# An antibody against ribosomal protein bL21

A glutamate stands out at this site on bacterial large ribosomal subunit protein bL21: it sits in an acidic loop, close to a hydrophobic patch and a lysine on the neighbouring strands. The binder is an antibody Fv.

Target: MYAVINFKGHQYKVKEGDKFVVNRLETEEGKNLTVKEVLMTFDEAETDIKVGHPFVEGGKVELKVLSHRLGDKIRVFKMKAKKRYMRNKGHRQNETVVEVVKIG

Starting design: VH: DVQLVESGGGLVQPGGSRKLSCAASGFDFKYSFFHWVRQAPEKGLEWVAYIFLPDIDIYYADTVKGRFTISRDNPKNTLFLQMTSLRSEDTAMYYCARNSERNGRTKSYMDVWGAGTTVTVSS VL: DIQLTQSPASLAVSLGQRVTISCRASESLYYNGKNLLQWYQQKPGQPPKLLIYAASKLASGVPARFSGSGSGTDFSLNIHPVEEDDIAMYFCQQTRNGKKTFGGGTKLEIK

Predicted starting complex, target first:
Amino acid sequence: MYAVINFKGHQYKVKEGDKFVVNRLETEEGKNLTVKEVLMTFDEAETDIKVGHPFVEGGKVELKVLSHRLGDKIRVFKMKAKKRYMRNKGHRQNETVVEVVKIG
Amino acid sequence: DVQLVESGGGLVQPGGSRKLSCAASGFDFKYSFFHWVRQAPEKGLEWVAYIFLPDIDIYYADTVKGRFTISRDNPKNTLFLQMTSLRSEDTAMYYCARNSERNGRTKSYMDVWGAGTTVTVSS
Amino acid sequence: DIQLTQSPASLAVSLGQRVTISCRASESLYYNGKNLLQWYQQKPGQPPKLLIYAASKLASGVPARFSGSGSGTDFSLNIHPVEEDDIAMYFCQQTRNGKKTFGGGTKLEIK
Repeated sequence: MYAVINFKGHQYKVKEGDKFVVNRLETEEGKNLTVKEVLMTFDEAETDIKVGHPFVEGGKVELKVLSHRLGDKIRVFKMKAKKRYMRNKGHRQNETVVEVVKIG
Repeated sequence: DVQLVESGGGLVQPGGSRKLSCAASGFDFKYSFFHWVRQAPEKGLEWVAYIFLPDIDIYYADTVKGRFTISRDNPKNTLFLQMTSLRSEDTAMYYCARNSERNGRTKSYMDVWGAGTTVTVSS
Repeated sequence: DIQLTQSPASLAVSLGQRVTISCRASESLYYNGKNLLQWYQQKPGQPPKLLIYAASKLASGVPARFSGSGSGTDFSLNIHPVEEDDIAMYFCQQTRNGKKTFGGGTKLEIK
């Protein structure tokens, strides 16, 4: 079974066992959280689909927080009138890895 | 009245581009799934693409992947097919179609079809 | 990918007779207690119209003289009695996977 969830302003297509990265969460490692903003649920072939209006009635996805980390270093340009302010600025996004433990 | 109306077909040179539209009325467009299906002259039906959620629930047939883009404008109740790098084998009648709903669930098969719009790719 | 093979490619029958159109899938279409095979009718100059879904269930407004049967890889559309309004192309479609492929079609004519 798959779901599409709305989580922290983003949409994710997930199934049980999936792991994905989001912006850092407050939830501790090893703790679960429940997402109730479920836009649709469906089988692998999308042959029988529950569509939310906007959310599926009684729909939920349980996530487990696996770890918190700093992401890969990315280059951030700060554009100003003077060339000197264009210095390469390293930035690493605070991230949380979650696992989908249950749909429904 | 539930209705789908295609437009934007016509004659196009090979390598050219064309954008098809499908105007919908009589149902809740935002919560419906849409397909494009084509039929070459004197040939069978070929599924092309479907869409529900932009950027996350979009699928293409291998024959058009990378060249065609399905999209939707929910405020305007309009489905689109942007076609690029057109070839003679893309010559067809293009239909838009909507998924069936049964018992509060959306099915993967189609119960409402438009009348179609013809794209002819010829030098 | 799942291929669908329809037979015959065309046929002509007298009014009132029985027609059977076959559709064979390269893989089983059975999934979650259902056979994910549809039948569509396309009359000349018209878009396709859904006749049968889930192998055997009639779509809304379809006459009971249409019926579908089969399971797994072998499916049939039956028309009895055949009426003049049944002159059309008939297509099977699988929805077991994301590709929604159609069979090659069967042309029905009346003698």

All structures and binding effects described here are computed predictions rather than measurements. HC and LC mark the antibody's heavy and light chains, and unprefixed residues, such as that glutamate, E46, belong to the target. Numbering is sequential along each chain, not an antibody scheme. Each round is compared with the current lead, initially the starting design.

## The aromatic contacts

Round 1 tries HC F33Y/Y59F. HC F33, in CDR-H1, packs against M40, I49 and V51, while HC Y59, in CDR-H2, hydrogen-bonds to K13 and E46. The design ranks far lower, with no reliable pose. Adding a hydroxyl among hydrophobic residues or removing one from polar partners could each be costly.

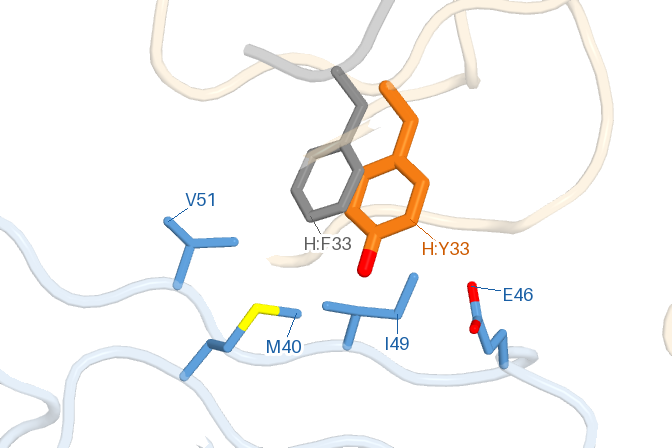
HC F33Y near M40, E46, I49 and V51, with the old side chain gray, the new one orange and target residues blue. Throughout, dashed lines are the polar contacts of just the one model drawn; the description keeps to bonds found in a majority of the models.

Round 2 combines HC Y31F with LC N97S. The tyrosine rests on V51 and H53, and the CDR-L3 asparagine grazes A45. Predicted binding is sharply reduced. Again the pose is uncertain, so contacts offer no explanation, and the starting design stays.

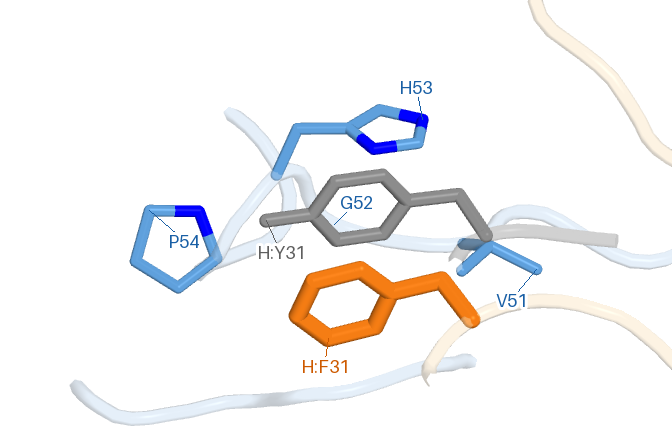
HC Y31F beside V51, G52, H53 and P54.

## The hydrophobic patch and acidic loop

Round 3 makes HC D57I/T106I. HC D57 lies near the like-charged E46, and HC T106, in CDR-H3, packs on I49 and shares a backbone hydrogen bond with it. The pair is predicted to improve binding and becomes the current lead. HC I57 packs on V4, M40 and F42, while HC I106 keeps the threonine's contacts. Trading repulsion for hydrophobic packing is a plausible reason, though neither edit is tested alone.

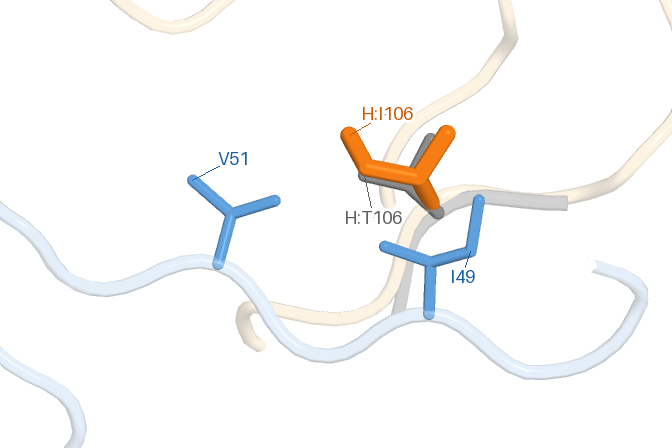
HC T106I with I49 and V51.

Round 4 brings HC S108V and LC G98Q, at CDR3 positions without steady contacts in the current lead. The design ranks higher, and both edits carry forward. HC V108 packs against E46, and LC Y31 gains a hydrogen bond to D43, although LC Q98 finds no steady partner. A closer fit around the acidic loop may explain the gain.

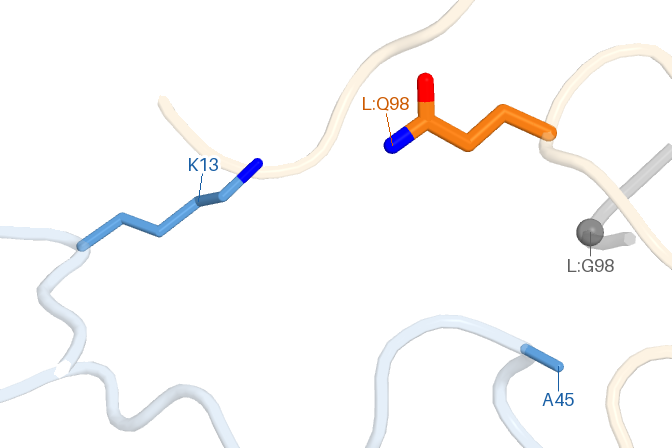
LC G98Q with K13 and A45.

Round 5 tests HC Y50G/F52Y in CDR-H2. HC Y50 hydrogen-bonds to E46, and HC F52 packs on M40 and V51. Predicted binding is essentially unchanged, so the current lead stays. The glycine loses contact, but HC Y52 packs on E46 and hydrogen-bonds to it, apparently taking over from the missing tyrosine.

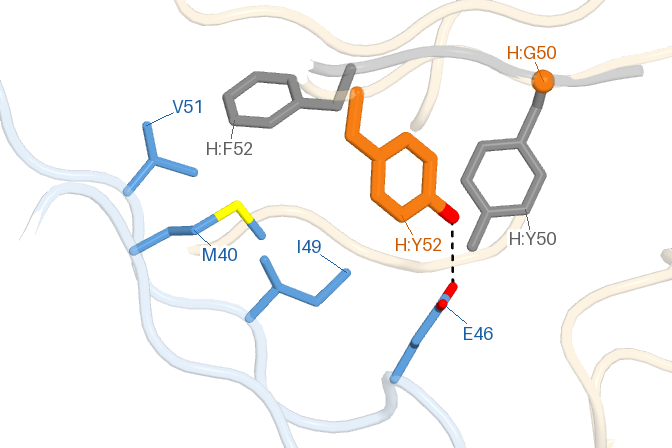
HC Y50G/F52Y among M40, E46, I49 and V51.

Round 6 pairs HC I56V with LC Y31F. HC I56 lies against V4, Q11 and K13, while LC Y31, in CDR-L1, hydrogen-bonds to D43 and packs on A45 and T47. The design ranks about level and is not kept. The valine retains V4 and K13, the phenylalanine covers D43, E44 and A45, and LC R96 gains a salt bridge to E44. These conservative edits seem to preserve enough packing.

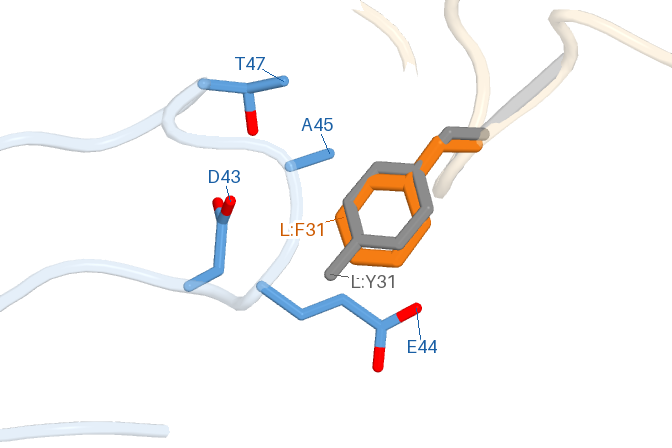
LC Y31F along D43, E44, A45 and T47.

## The strands under CDR-H2

Round 7 introduces HC I57W/Y59R, where the isoleucine packs on V4 and F42 and the tyrosine hydrogen-bonds to K13. Predicted binding is greatly reduced. The tryptophan reaches M40, F42, E46 and I49, and the arginine forms a salt bridge with E46 but sits close to K13. Charge repulsion or the ring's bulk may outweigh the added contacts.

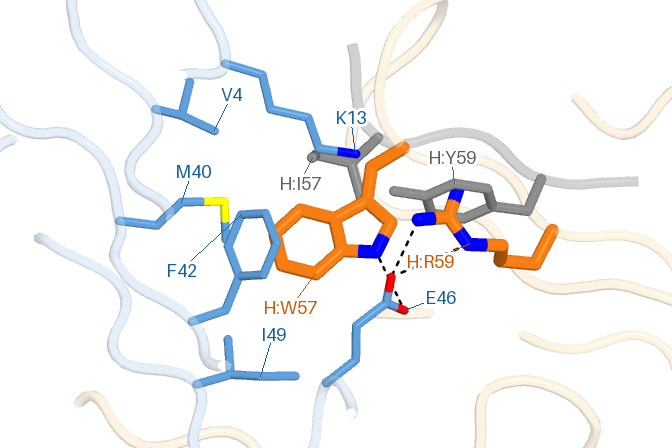
HC I57W/Y59R amid V4, K13, M40, F42, E46 and I49.

Round 8 shrinks side chains with HC F52T/V108G. HC F52 touches M40 and V51, and HC V108 touches E46. The pair is predicted to impair binding. Neither replacement holds a steady contact, and HC Y50 loses its hydrogen bond to E46, suggesting that the space is left underfilled.

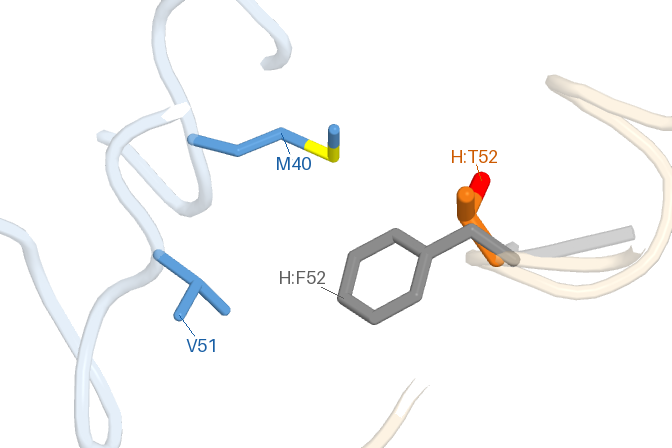
HC F52T near M40 and V51.

Round 9 joins HC I56A, at the contact with V4, Q11 and K13, to LC K100S, at a CDR-L3 salt bridge with E46. The design ranks much lower. The alanine only brushes K13, and the serine has no steady partner. Lost packing, lost charge pairing or both could be responsible.

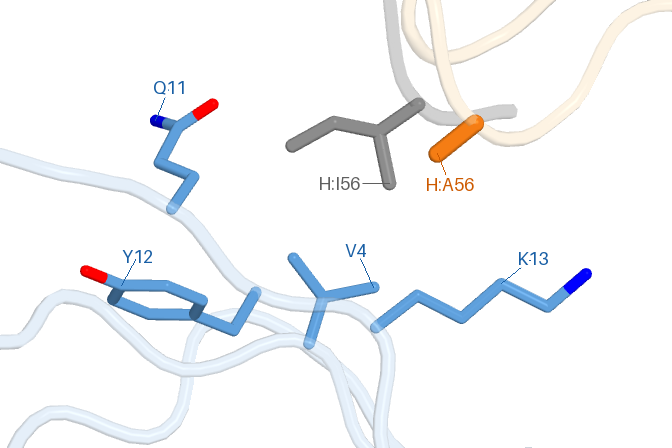
HC I56A facing V4, Q11, Y12 and K13.

## The stretch from I49 to H53

Round 10 places charges with HC Y31R/I106E. In the current lead, the tyrosine packs on H53 and the isoleucine on I49 and V51. Predicted binding is strongly reduced. The arginine stays on H53 and adds a hydrogen bond, but the glutamate loses contact. A carboxylate probably suits that hydrophobic surface poorly, though the arginine may share the blame.

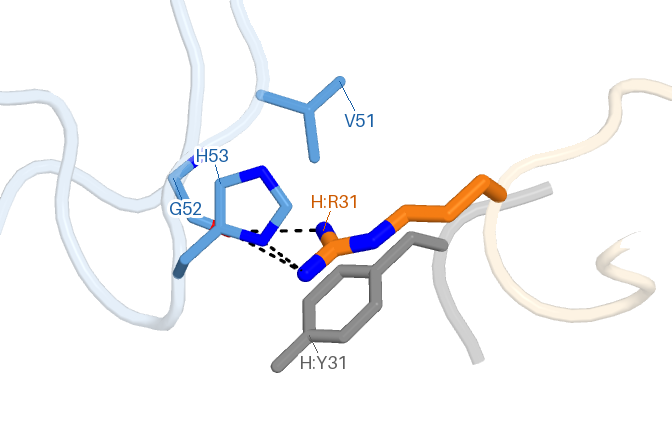
HC Y31R beside V51, G52 and H53.

Round 11 changes the residue on I49 and V51 alone, with HC I106H. It ranks lower. The histidine touches V51 and makes a backbone hydrogen bond to I49, but no longer packs on I49. An aliphatic side chain seems to fit better than a polar ring.

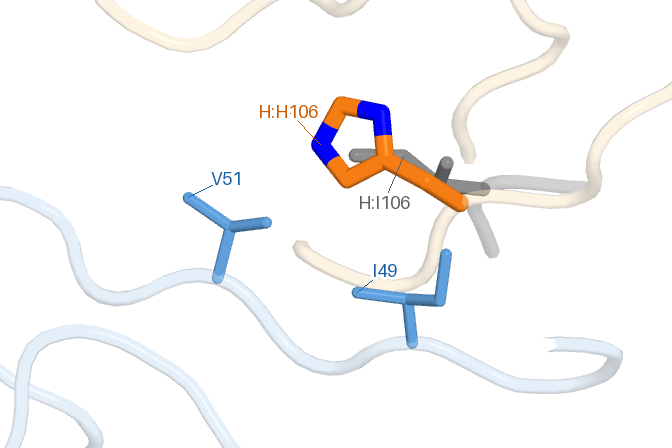
HC I106H with I49 and V51.

Round 12 makes only HC Y31Q, at the contact with H53. The edit is predicted to impair binding. Glutamine still packs on H53, so the contacts do not explain the drop; a broad ring may simply cover the histidine better.

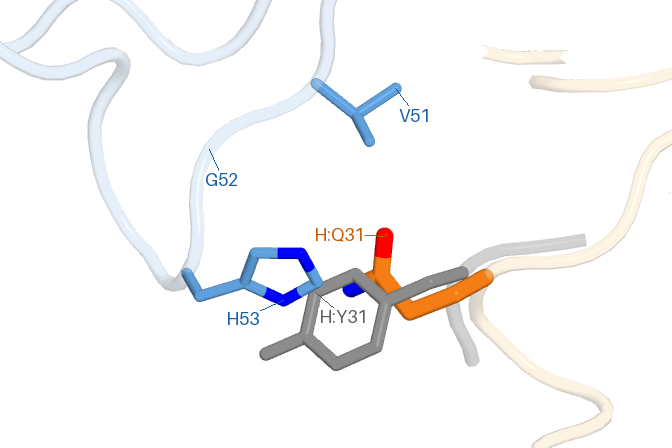
HC Y31Q near V51, G52 and H53.

## Around M40 and the loop's flanks

Round 13 tries HC P54Y, replacing a CDR-H2 proline with no steady target contact. Predicted binding is improved, and this becomes the current lead. The tyrosine packs on V4, L39 and M40, while HC F52 shifts from V51 to F42, and HC L53 and HC I56 leave V4. The single edit likely helps by covering more of the hydrophobic strands.

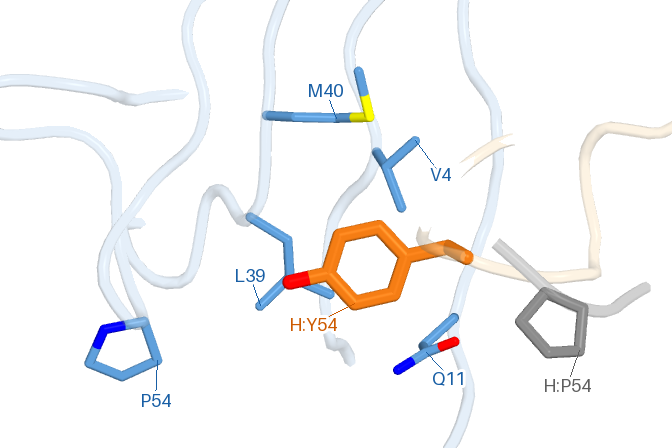
HC P54Y with V4, Q11, L39, M40 and the target's P54, the old binder overlaid on the new pose.

Round 14 combines HC I56E with LC Y31L. HC I56 now packs along Q11, Y12 and K13, while LC Y31 hydrogen-bonds to D43 and touches A45 and T47. The design ranks far lower. The glutamate makes no steady contact, even with K13, and the leucine keeps only T47. Set against round 6, this suggests a need for hydrophobic bulk at HC 56, a ring at LC 31, or both.

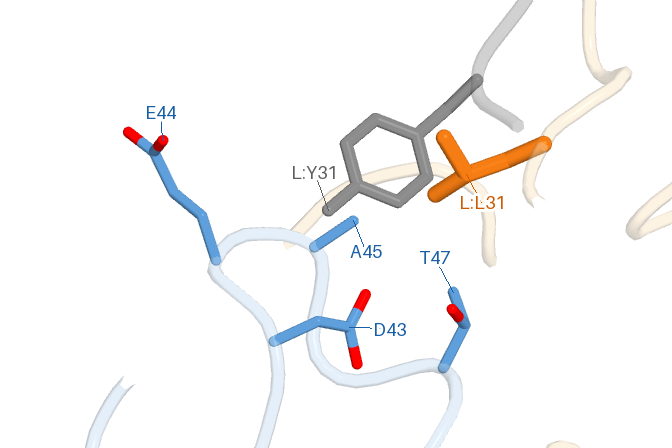
LC Y31L along D43, E44, A45 and T47.

Round 15 tests HC Y50H, where the tyrosine packs on E46 and hydrogen-bonds to it. Predicted binding is reduced. Histidine scarcely reaches E46, and the links from HC Y59 to K13 and LC R96 to E44 disappear. The shorter side chain probably cannot hold the glutamate, and unlike in round 5, no new tyrosine steps in.

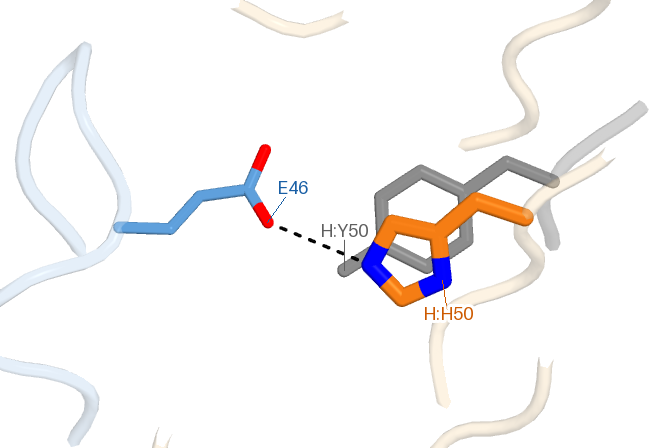
HC Y50H and E46.

Round 16 pairs HC F52I with LC L36Y. The phenylalanine contacts M40, F42 and E46, and the CDR-L1 leucine contacts T47. Together the edits are predicted to impair binding severely. HC I52 keeps only M40, HC Y50 loses E46, and LC Y36 stays on T47. As in round 8, a ring at HC 52 may matter, although added bulk at LC 36 could also hurt.

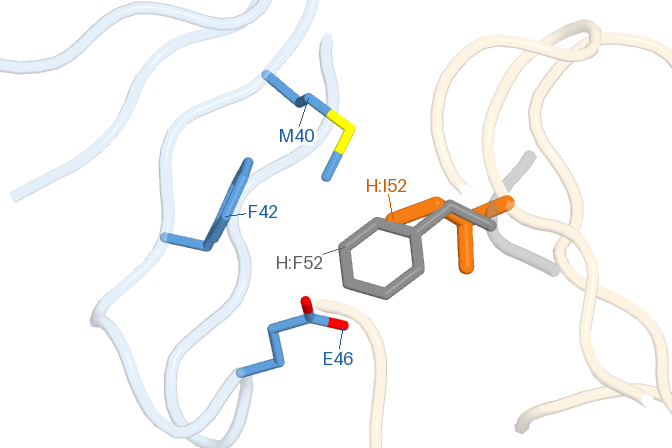
HC F52I near M40, F42 and E46.

Round 17 makes HC L53P and LC L36S. The HC leucine packs on M40 and V51, and the LC leucine on T47. The design ranks higher and becomes the current lead. The proline only skims M40, and the serine skims A45 and T47, while LC Y31 trades its hydrogen bond for packing on D43 and E44. Contacts do not clearly explain the gain, though proline might steady CDR-H2.

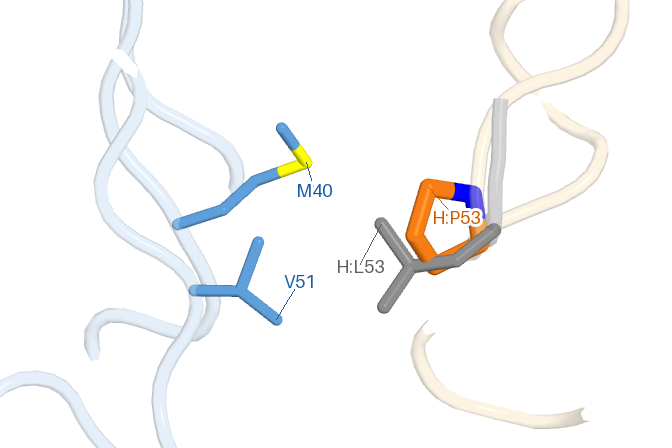
HC L53P near M40 and V51.

## What bL21 wants from a binder

The best design comes from round 17 and ranks far above the start, with a confidently modelled interface. It carries HC L53P/P54Y/D57I/T106I/S108V and LC L36S/G98Q.

Final design: VH: DVQLVESGGGLVQPGGSRKLSCAASGFDFKYSFFHWVRQAPEKGLEWVAYIFPYDIIIYYADTVKGRFTISRDNPKNTLFLQMTSLRSEDTAMYYCARNSERNGRIKVYMDVWGAGTTVTVSS VL: DIQLTQSPASLAVSLGQRVTISCRASESLYYNGKNSLQWYQQKPGQPPKLLIYAASKLASGVPARFSGSGSGTDFSLNIHPVEEDDIAMYFCQQTRNQKKTFGGGTKLEIK

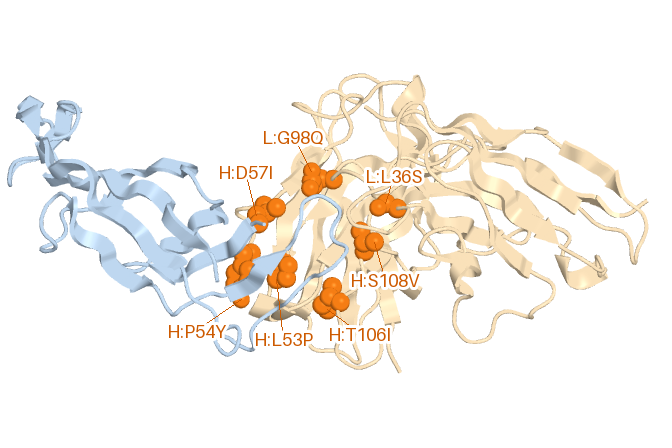
The whole final complex, with the target pale blue, the binder pale orange and side chains that differ from the start as orange spheres.

The predictions favor hydrophobic cover for V4, L39, M40 and F42, supplied by rings at HC 33, 52 and 54 and isoleucine at HC 57. They also favor isoleucine or valine at HC 56 against the K13 strand, isoleucine at HC 106 against I49, and tyrosine at HC 31 against V51 and H53.

The acidic loop appears to want hydrogen-bond donors and positive charge. HC Y50, HC V108 and LC K100 surround E46, while HC Y59 holds nearby K13. LC R96 pairs with E44, LC Q98 bonds to its backbone, and a ring at LC 31 lies along the loop.

Single edits argue against histidine at HC 50 or 106 and glutamine at HC 31. Paired edits warn, less conclusively, against acids at HC 56, 57 or 106, arginine beside K13, and smaller side chains at HC 52. Predicted binding seems to depend on matching each patch's chemistry and shape more than on simply adding contacts.